Researcher: One leucine stands out at this site, set in a loop among largely polar neighbours. The target is integration host factor, a DNA-bending protein from Gammaproteobacteria, and the binder is an antibody Fv.

The target sequence: MRKPELAGAISKSLDMNLGDGQEILSIILEEITLAISRKEEVTLPGFGTFVPRFRKERQGKNPRDGSVITIAAHHAVIFRPHKKLKEIF

The starting design: VH: EVQLQESGPSLVKPSQTLSLTCSVTGDSITSDHWSWIRKFPGNKLEYMGYITRRGKTEYHPSLKSRISITRDTSKNQYYLQLNSVTTEDTATYYCARVDGDYWGQGTSVTVSS VL: DIVLTQSPATLSVTPGDSVSLSCRASQSVDEFLHWYQQKSHESPRLLIKYANTLQSGIPSRFSGSGSGTDFTLSINSVETEDFGMYFCQQLLKFPYTFGGGTKLEIK

Co-folded model of the target and the binder:
């Protein structure tokens, strides 16, 4: 399922056109993105949590020759599913 | 499998109302959005409008004053009415699911004196 | 209304050729663009949904690409059953307009 198909499901559930469903979905994703950019978690009970993480500088190995390289500090985003989502089967 | 079939007159006189029926089988019309689309001579397609799961409608602005899309959920049918037709309404009329994956076979309508 | 301009109007090819059909929108439609095939006296057949997703039951020689305003339908190694009309449709902003079509015909 891709973004346009999910937008279509929204539009059908709310009796709106496809473009309005896309706008709703885009606003939701943009707000999540903005919260993460402020280093805030986004918690959706019964679904999961989007967690911004800071990764410290570390040493790694160049896979081509085995030499030591420095992996710079950076920000990442992870998703942690909640129990209800994990157990949908 | 979802199937759609158009029915209605093939000839309508100018100034009269064109009335078409779309019969849907294989799914309930209350579970999706359903459209009317027409193809003019010369291969020009026009999206006329649609009816939603709950019966709301949206119509092409150029047709808004004379189009009506309705439904009968007990018969699993939805309908097109186009008032005050002219020869410019001569076209093949299709019913289709809004997603475009299921179409009727089309019905040819001529508006002529 | 969003205008979709298809080119070329007619494309004459030999079976086995690979071809590309163009659809250009007057404003962005993101990925909300479908491609249809229509043969004489038949209803349209959905080929590609949402710019690049192949519809179930459509041969893999069909593919779609593009987003925003420029879209392409590609047919790798045209077969004899592929001749006919091809239409694009946008579904972002009502009315959900169609392009004028490209006729794919045997040379």
């Amino acid at each position: 399922m891709r973004k346009p198909e999910l937008a279509g499901a929204i539009s059908k559930s709310l009796d709106m056109n496809l473009g309005d469903g896309q706008e709703i979905l885009s606003i939701i994703l943009e707000e999540i993105t903005l919260a993460i950019s402020r280093k805030e978690e986004v918690t959706l009970p019964g679904f999961g949590t989007f967690v911004p993480r800071f990764r410290k500088e570390r040493q790694g190995k160049n896979p081509r020759d085995g030499s030591v390289i420095t992996i710079a500090a950076h920000h990442a985003v992870i998703f942690r599913p909640h129990k209800k989502l994990k157990e949908i089967f | 499998e979802v199937q759609l079939q158009e029915s209605g007159p093939s000839l309508v006189k100018p100034s009269q109302t064109l009335s078409l029926t779309c019969s849907v089988t294989g799914d309930s019309i209350t579970s999706d959005h359903w459209s009317w689309i027409r193809k003019f001579p010369g291969n020009k397609l026009e999206y006329m409008g649609y009816i939603t799961r709950r019966g709301k409608t949206e119509y092409h602005p150029s047709l808004k004053s004379r189009i009506s899309i309705t439904r009968d959920t007990s018969k699993n049918q939805y309908y097109l009415q186009l008032n005050s037709v002219t020869t410019e309404d001569t076209a093949t009329y299709y019913c289709a699911r809004v997603d475009g994956d299921y179409w009727g076979q089309g019905t040819s309508v001529t508006v002529s004196s | 209304d969003i205008v979709l301009t298809q080119s070329p109007a007619t494309l004459s090819v030999t079976p086995g050729d690979s071809v590309s059909l163009s659809c250009r929108a007057s404003q962005s439609v993101d990925e909300f663009l479908h491609w249809y095939q229509q043969k004489s006296h038949e209803s349209p057949r959905l080929l590609i949904k949402y710019a690049n997703t192949l519809q179930s039951g459509i041969p893999s020689r069909f593919s779609g690409s593009g987003s925003g305003t420029d879209f392409t339908l590609s047919i790798n190694s045209v077969e004899t059953e592929d001749f006919g009309m091809y239409f694009c449709q946008q579904l972002l902003k009502f009315p959900y307009t169609f392009g004028g079509g490209t006729k794919l015909e045997i040379k």

Modeller: That leucine is target L18, numbering sequentially along each chain, as we do for VH and VL. Every structure and effect here is predicted, and none rests on binding measurements. At the start, VH faces target K12 and D15, while VL reaches R2, P4, E5, L18, G19 and Q22. Each mutant is compared with the baseline, the best design so far.

Researcher: Is VH R54→S + VH D99→G + VL D30→I likely to gain or lose affinity?

Modeller: Likely to lose it. VH R54 forms a salt bridge with target D15, VH D99 forms one with K12, and VL D30 only grazes Q22. The mutant has no reliable docking. Removing both charge pairs may be responsible, but the three replacements can't be judged separately.

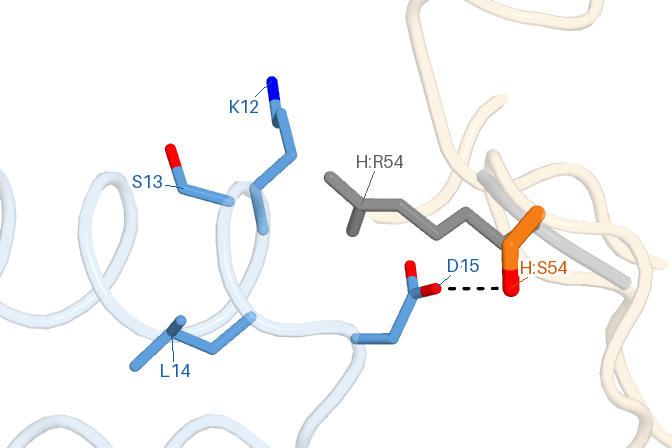
VH R54→S near target K12, S13 and D15, with the old side chain gray, the new one orange and target residues blue. These views use one predicted model apiece and draw its polar contacts as dashes; some don't hold up in repeat predictions, and the text doesn't count them.

Researcher: Does VL Y96→F enhance binding?

Modeller: No, predicted binding falls sharply. This CDR-L3 tyrosine hydrogen-bonds to the backbone of target L18, and with phenylalanine the complex cannot be placed with confidence. Only the hydroxyl is removed, so that bond probably helps anchor the loop.

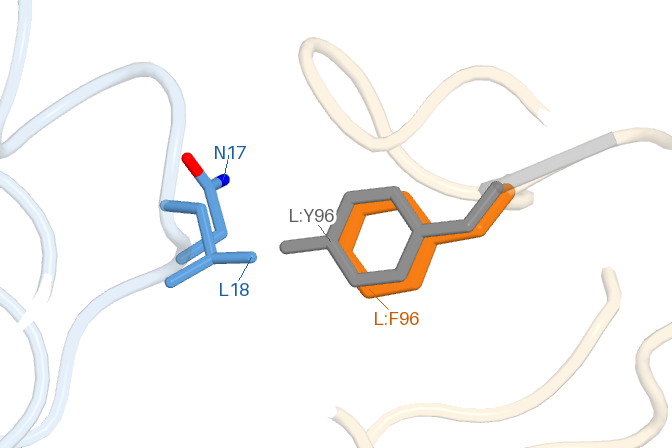
VL Y96→F beside target N17 and L18.

Researcher: Is binding enhanced by VL Y50→K?

Modeller: No, it is expected to be greatly diminished. The CDR-L2 tyrosine lies against target P4 and E5, and its backbone bonds to R2. Lysine yields no dependable pose. A flexible, charged chain is presumably a poor substitute for a flat ring against proline.

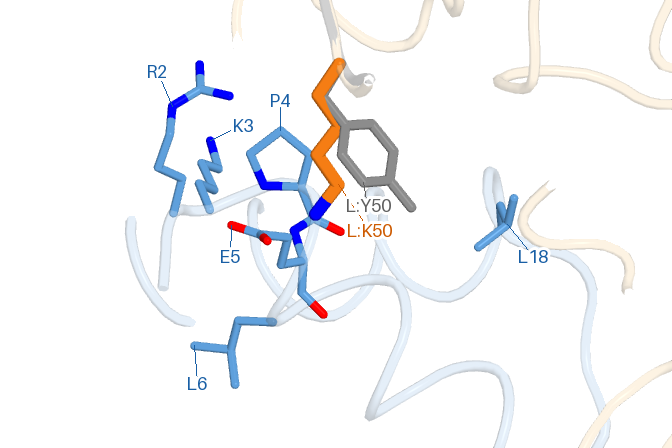
VL Y50→K, laid onto the earlier design's pose, near target R2, P4 and E5.

Researcher: Would VL N52→S gain or lose affinity?

Modeller: Likely neither; predicted affinity holds. The asparagine hydrogen-bonds to target R2, which the shorter serine hardly reaches. That bond seems dispensable, perhaps because R2 has other partners. The baseline stays.

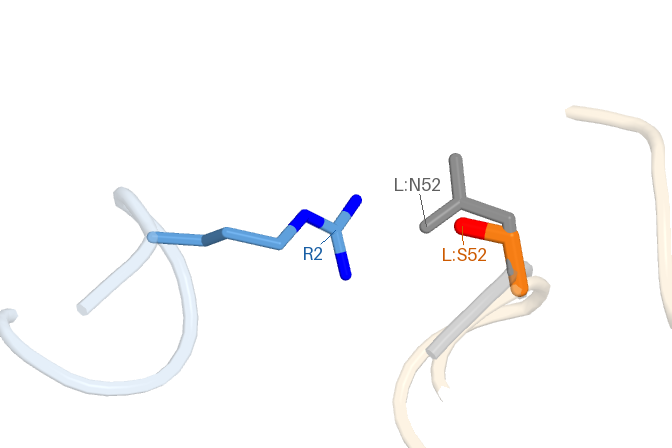
VL N52→S beside target R2.

Researcher: Does VL Y50→F improve binding?

Modeller: No, computed binding is about the same. Phenylalanine still rests on target P4 and E5, though the backbone bond to R2 goes. Set beside the lysine result, this suggests the ring matters more than its hydroxyl. The baseline keeps tyrosine.

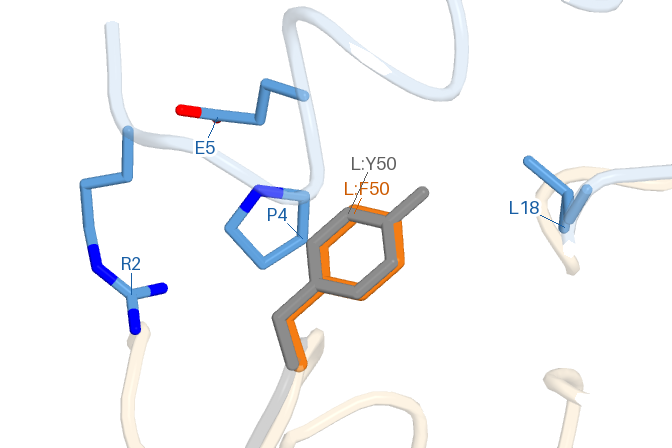
VL Y50→F near target R2, P4 and E5.

Researcher: Is binding strengthened by VH R53→E?

Modeller: No, it is modelled as weaker. This CDR-H2 arginine leans on target K12 and bonds to its backbone, whereas the mutant has no trustworthy placement. Glutamate cannot donate that hydrogen bond, and nearby target D15 may repel it.

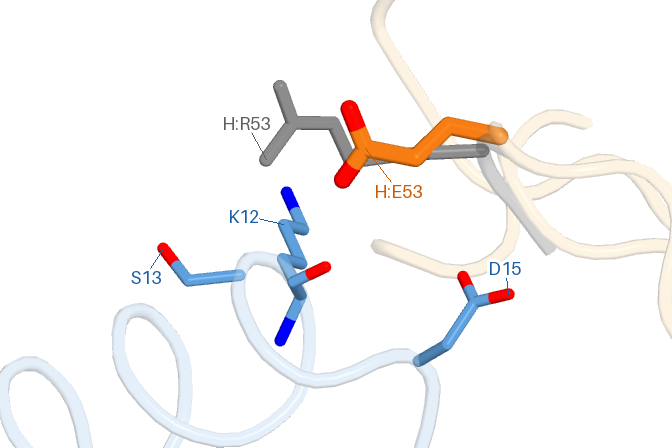
VH R53→E near target K12, S13 and D15.

Researcher: How does affinity fare with VH Y50→F + VH K56→R + VL F32→M?

Modeller: It likely rises, and this mutant becomes the baseline. VH F50 packs against target N17, which the tyrosine only brushed. VH R56 bonds to N17 and the D15 backbone, where lysine made little contact. VL M32 keeps L18 and Q22 but gives up P4.

Elsewhere, VH H33 bonds to the target M16 backbone, VH E58 meets N17 and VH V98 meets L18. The salt bridges from VH R54 to D15 and VL E31 to R2 disappear, as does the backbone bond from VL L92 to G19. A closer fit along the loop may outweigh those losses, but no single replacement can take the credit.

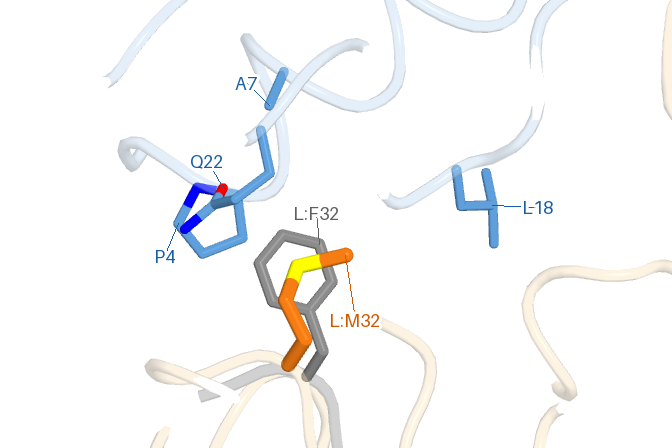
VL F32→M near target P4, L18 and Q22.

Researcher: Does VH F50→H enhance binding?

Modeller: No, it reduces predicted binding. Histidine trades packing on target N17 for a hydrogen bond. VL L92 gains contact with G19 and VL K93 pairs with E23, but VL Y96 stops packing on L18. Nonpolar contact seems to serve better here than another polar bond.

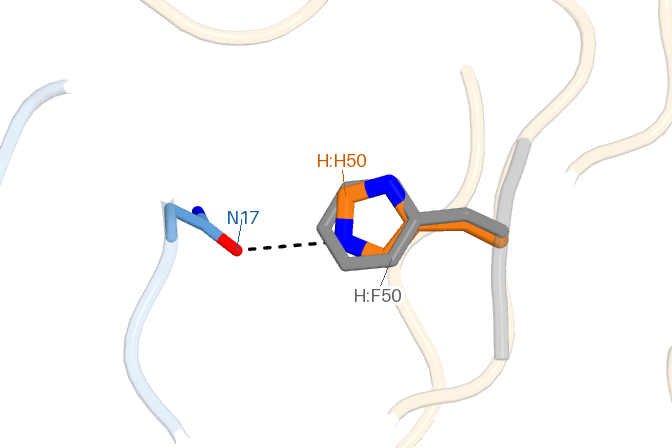
VH F50→H beside target N17.

Researcher: Is binding enhanced by VH D99→V?

Modeller: No, the prediction is far weaker. Valine removes the CDR-H3 salt bridge to target K12, and no convincing complex emerges. The lysine probably needs an acidic partner here, which also fits the earlier mutant containing VH D99→G.

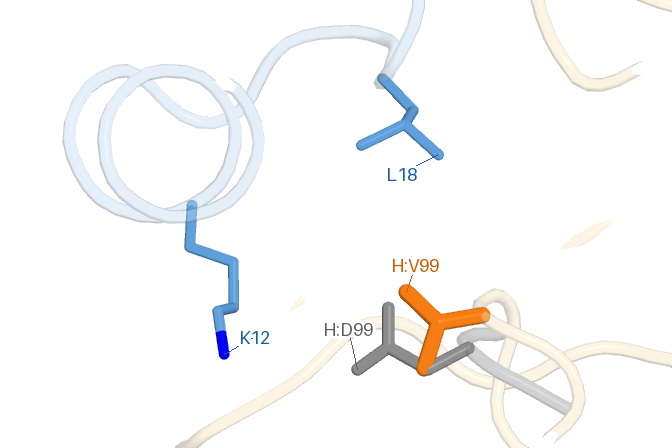
VH D99→V near target K12 and L18.

Researcher: Is VH D32→E + VH V98→T + VL T53→Y likely to gain or lose affinity?

Modeller: Likely to lose a great deal. In the baseline, VH D32 pairs with target K12, VH V98 touches L18 and VL T53 bonds to R2. The mutant's docking is uncertain. A longer acid, a polar group beside leucine or a bulky ring could each disturb the fit, and the cause is unresolved.

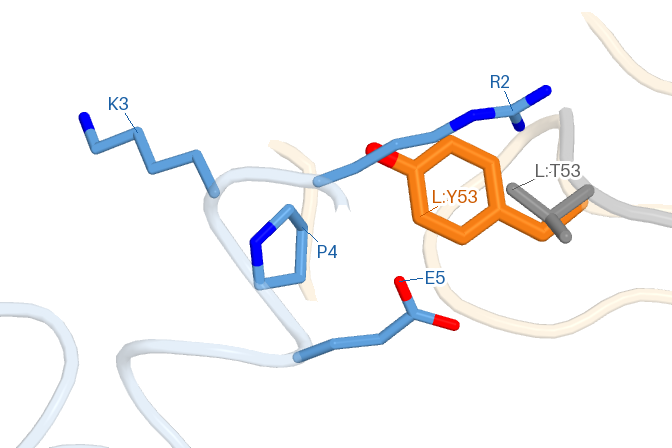
VL T53→Y near target R2, P4 and E5.

Researcher: Does VH E58→H improve binding?

Modeller: No, computed binding drops. The CDR-H2 glutamate rests against target N17. Histidine hydrogen-bonds to N17 instead, and VL Y96 does too, but VH R56 loses its own bond there and VL E31 loses one to Q22. Glutamate may help hold the neighbouring arginine in position.

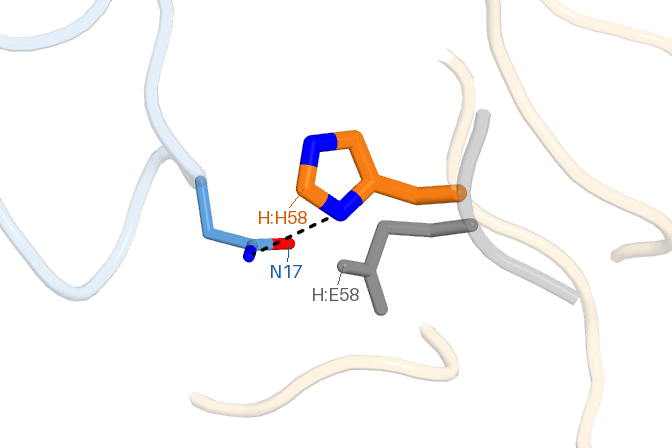
VH E58→H beside target N17.

Researcher: Is binding enhanced by VH T52→Q + VL T53→I + VL Y96→I?

Modeller: No, it is predicted to be much diminished. The original residues hydrogen-bond to target D15, R2 and the L18 backbone, respectively. All three hydroxyls go, and no reliable pose remains. The earlier VL Y96→F result suggests that losing the tyrosine could suffice, but the other two may contribute.

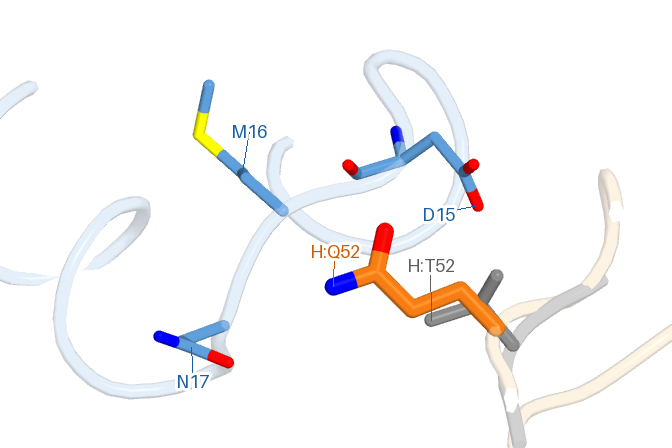
VH T52→Q near target D15, M16 and N17.

Researcher: Would VH R54→I gain or lose affinity?

Modeller: It would likely lose heavily. Even without its salt bridge, the arginine lies against target D15, bonds to it through its own backbone, and bonds to the S13 backbone. Isoleucine gives no credible docking. A branched, nonpolar side chain probably suits this polar turn poorly.

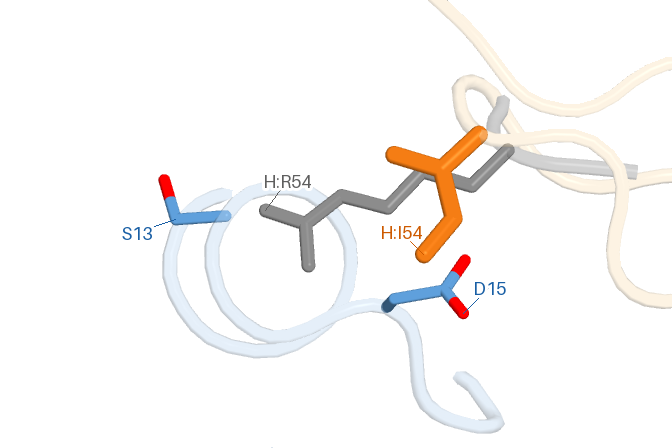
VH R54→I near target S13 and D15.

Researcher: Does VL Y96→K enhance binding?

Modeller: No, it reduces modelled binding. Tyrosine both packs against target L18 and bonds to its backbone, while lysine scarcely touches it. VL L91 gains a backbone bond to G19, but VH R56 and VH E58 lose their hold on N17, and VL K49 loses its salt bridge to E5. The contacts don't explain why lysine costs less than phenylalanine did.

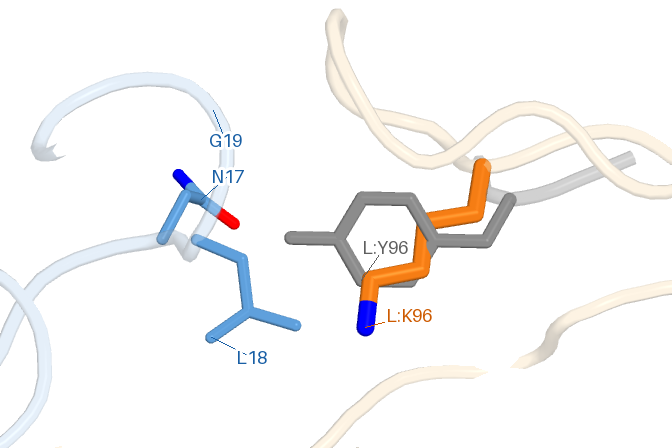
VL Y96→K near target N17, L18 and G19.

Researcher: Is binding strengthened by VH E58→K?

Modeller: No, it is expected to be far weaker. Lysine keeps little of glutamate's contact with target N17. VH R56 shifts against D15 and again loses its N17 bond, and VH H33 lets go of the M16 backbone. As with histidine, removing the acid seems to unsettle the arginine, and a positive charge may add repulsion.

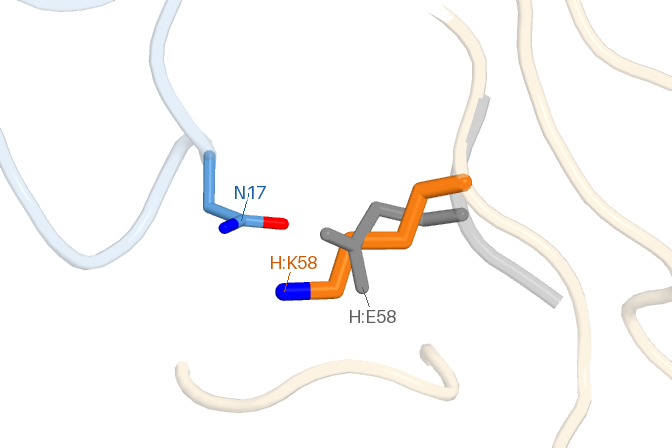
VH E58→K beside target N17.

Researcher: Is VL M32→W likely to gain or lose affinity?

Modeller: Likely to gain, making this the new baseline. Methionine in CDR-L1 touches only target L18 and Q22. Tryptophan also covers P4, A7 and G19, and hydrogen-bonds to Q22. Its broad ring plausibly fills a shallow, mostly nonpolar patch.

Around it, VL D30 takes over a bond to Q22 from VL E31, which pairs with R2 again. VL L92 gains packing on G19, while VL Y96 loses its packing on L18.

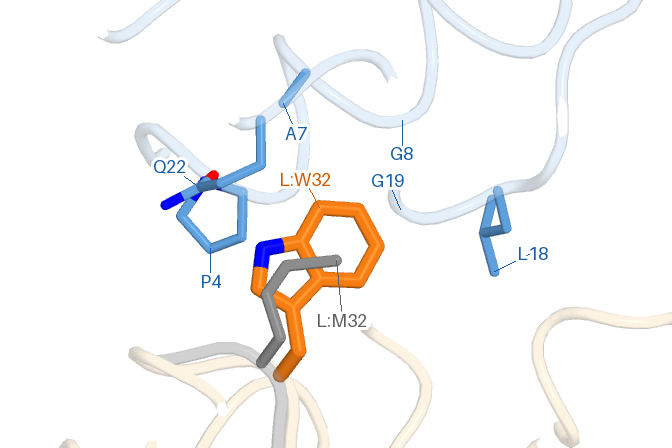
VL M32→W among target P4, A7, L18, G19 and Q22.

Researcher: Does VH R54→K improve binding?

Modeller: No, predicted binding is essentially unaltered. Lysine lies against target D15 just as arginine does and keeps the same backbone bond. Given the isoleucine result, a long, basic side chain seems to be what suits this spot. Arginine stays in the baseline.

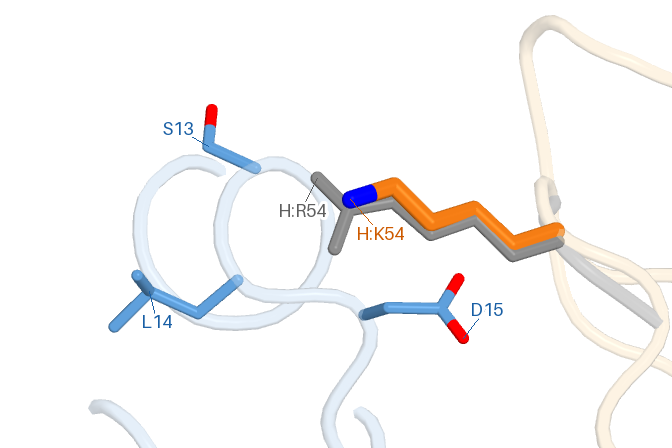
VH R54→K near target S13 and D15.

Researcher: Is binding enhanced by VH H33→Y?

Modeller: Yes, it is predicted to be enhanced, and the replacement is kept. In the baseline, this CDR-H1 histidine only packs against target K12. Tyrosine extends that contact to D15 and M16 and bonds to the backbones of S11 and M16. VH R56 gains a salt bridge to D15, while VH D32 loses its packing on K12 but stays paired with it. The longer reach probably lets the hydroxyl fasten onto the target where helix turns into loop.

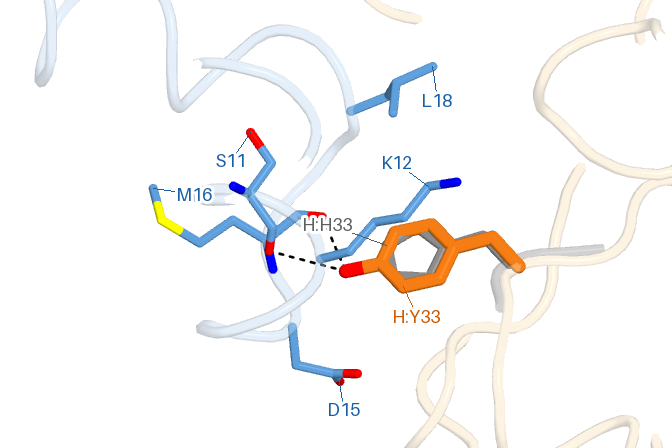
VH H33→Y among target S11, K12, D15 and M16.

Researcher: Which design comes out best overall?

Modeller: The one carrying VH H33→Y + VH Y50→F + VH K56→R + VL F32→W. Its predicted binding is far better than the starting design's, though confidence in the modelled interface is only moderate.

Its sequence: VH: EVQLQESGPSLVKPSQTLSLTCSVTGDSITSDYWSWIRKFPGNKLEYMGFITRRGRTEYHPSLKSRISITRDTSKNQYYLQLNSVTTEDTATYYCARVDGDYWGQGTSVTVSS VL: DIVLTQSPATLSVTPGDSVSLSCRASQSVDEWLHWYQQKSHESPRLLIKYANTLQSGIPSRFSGSGSGTDFTLSINSVETEDFGMYFCQQLLKFPYTFGGGTKLEIK

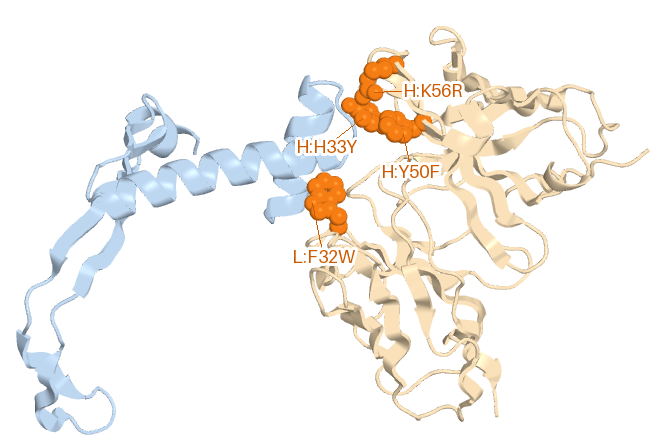
The whole final complex, with the target pale blue, the binder pale orange and side chains that differ from the start as orange spheres.

Researcher: What does this target want from a binder?

Modeller: The predictions favor aromatic rings on its nonpolar surfaces: tryptophan at VL 32 across target P4, A7 and L18, and tyrosine or phenylalanine at VL 50 against P4 and E5. They also favor tyrosines at VH 33 and VL 96, whose hydroxyls can reach the target's backbone.

Target K12 is best met by acids, especially VH D99, and the turn around D15 by VH R53 and arginine or lysine at VH 54. Around N17, the favored set is VH F50, R56 and E58. The bond from VL N52 to R2 appears optional.

The modelled losses argue against removing the VL Y96 hydroxyl or the VL 50 ring, reversing the charge at VH 53 or 58, and putting branched nonpolar residues at VH 54 or 99. A new hydrogen bond alone is no guarantee of improvement: histidine at VH 50 or 58 bonds to target N17, yet each is predicted to weaken binding.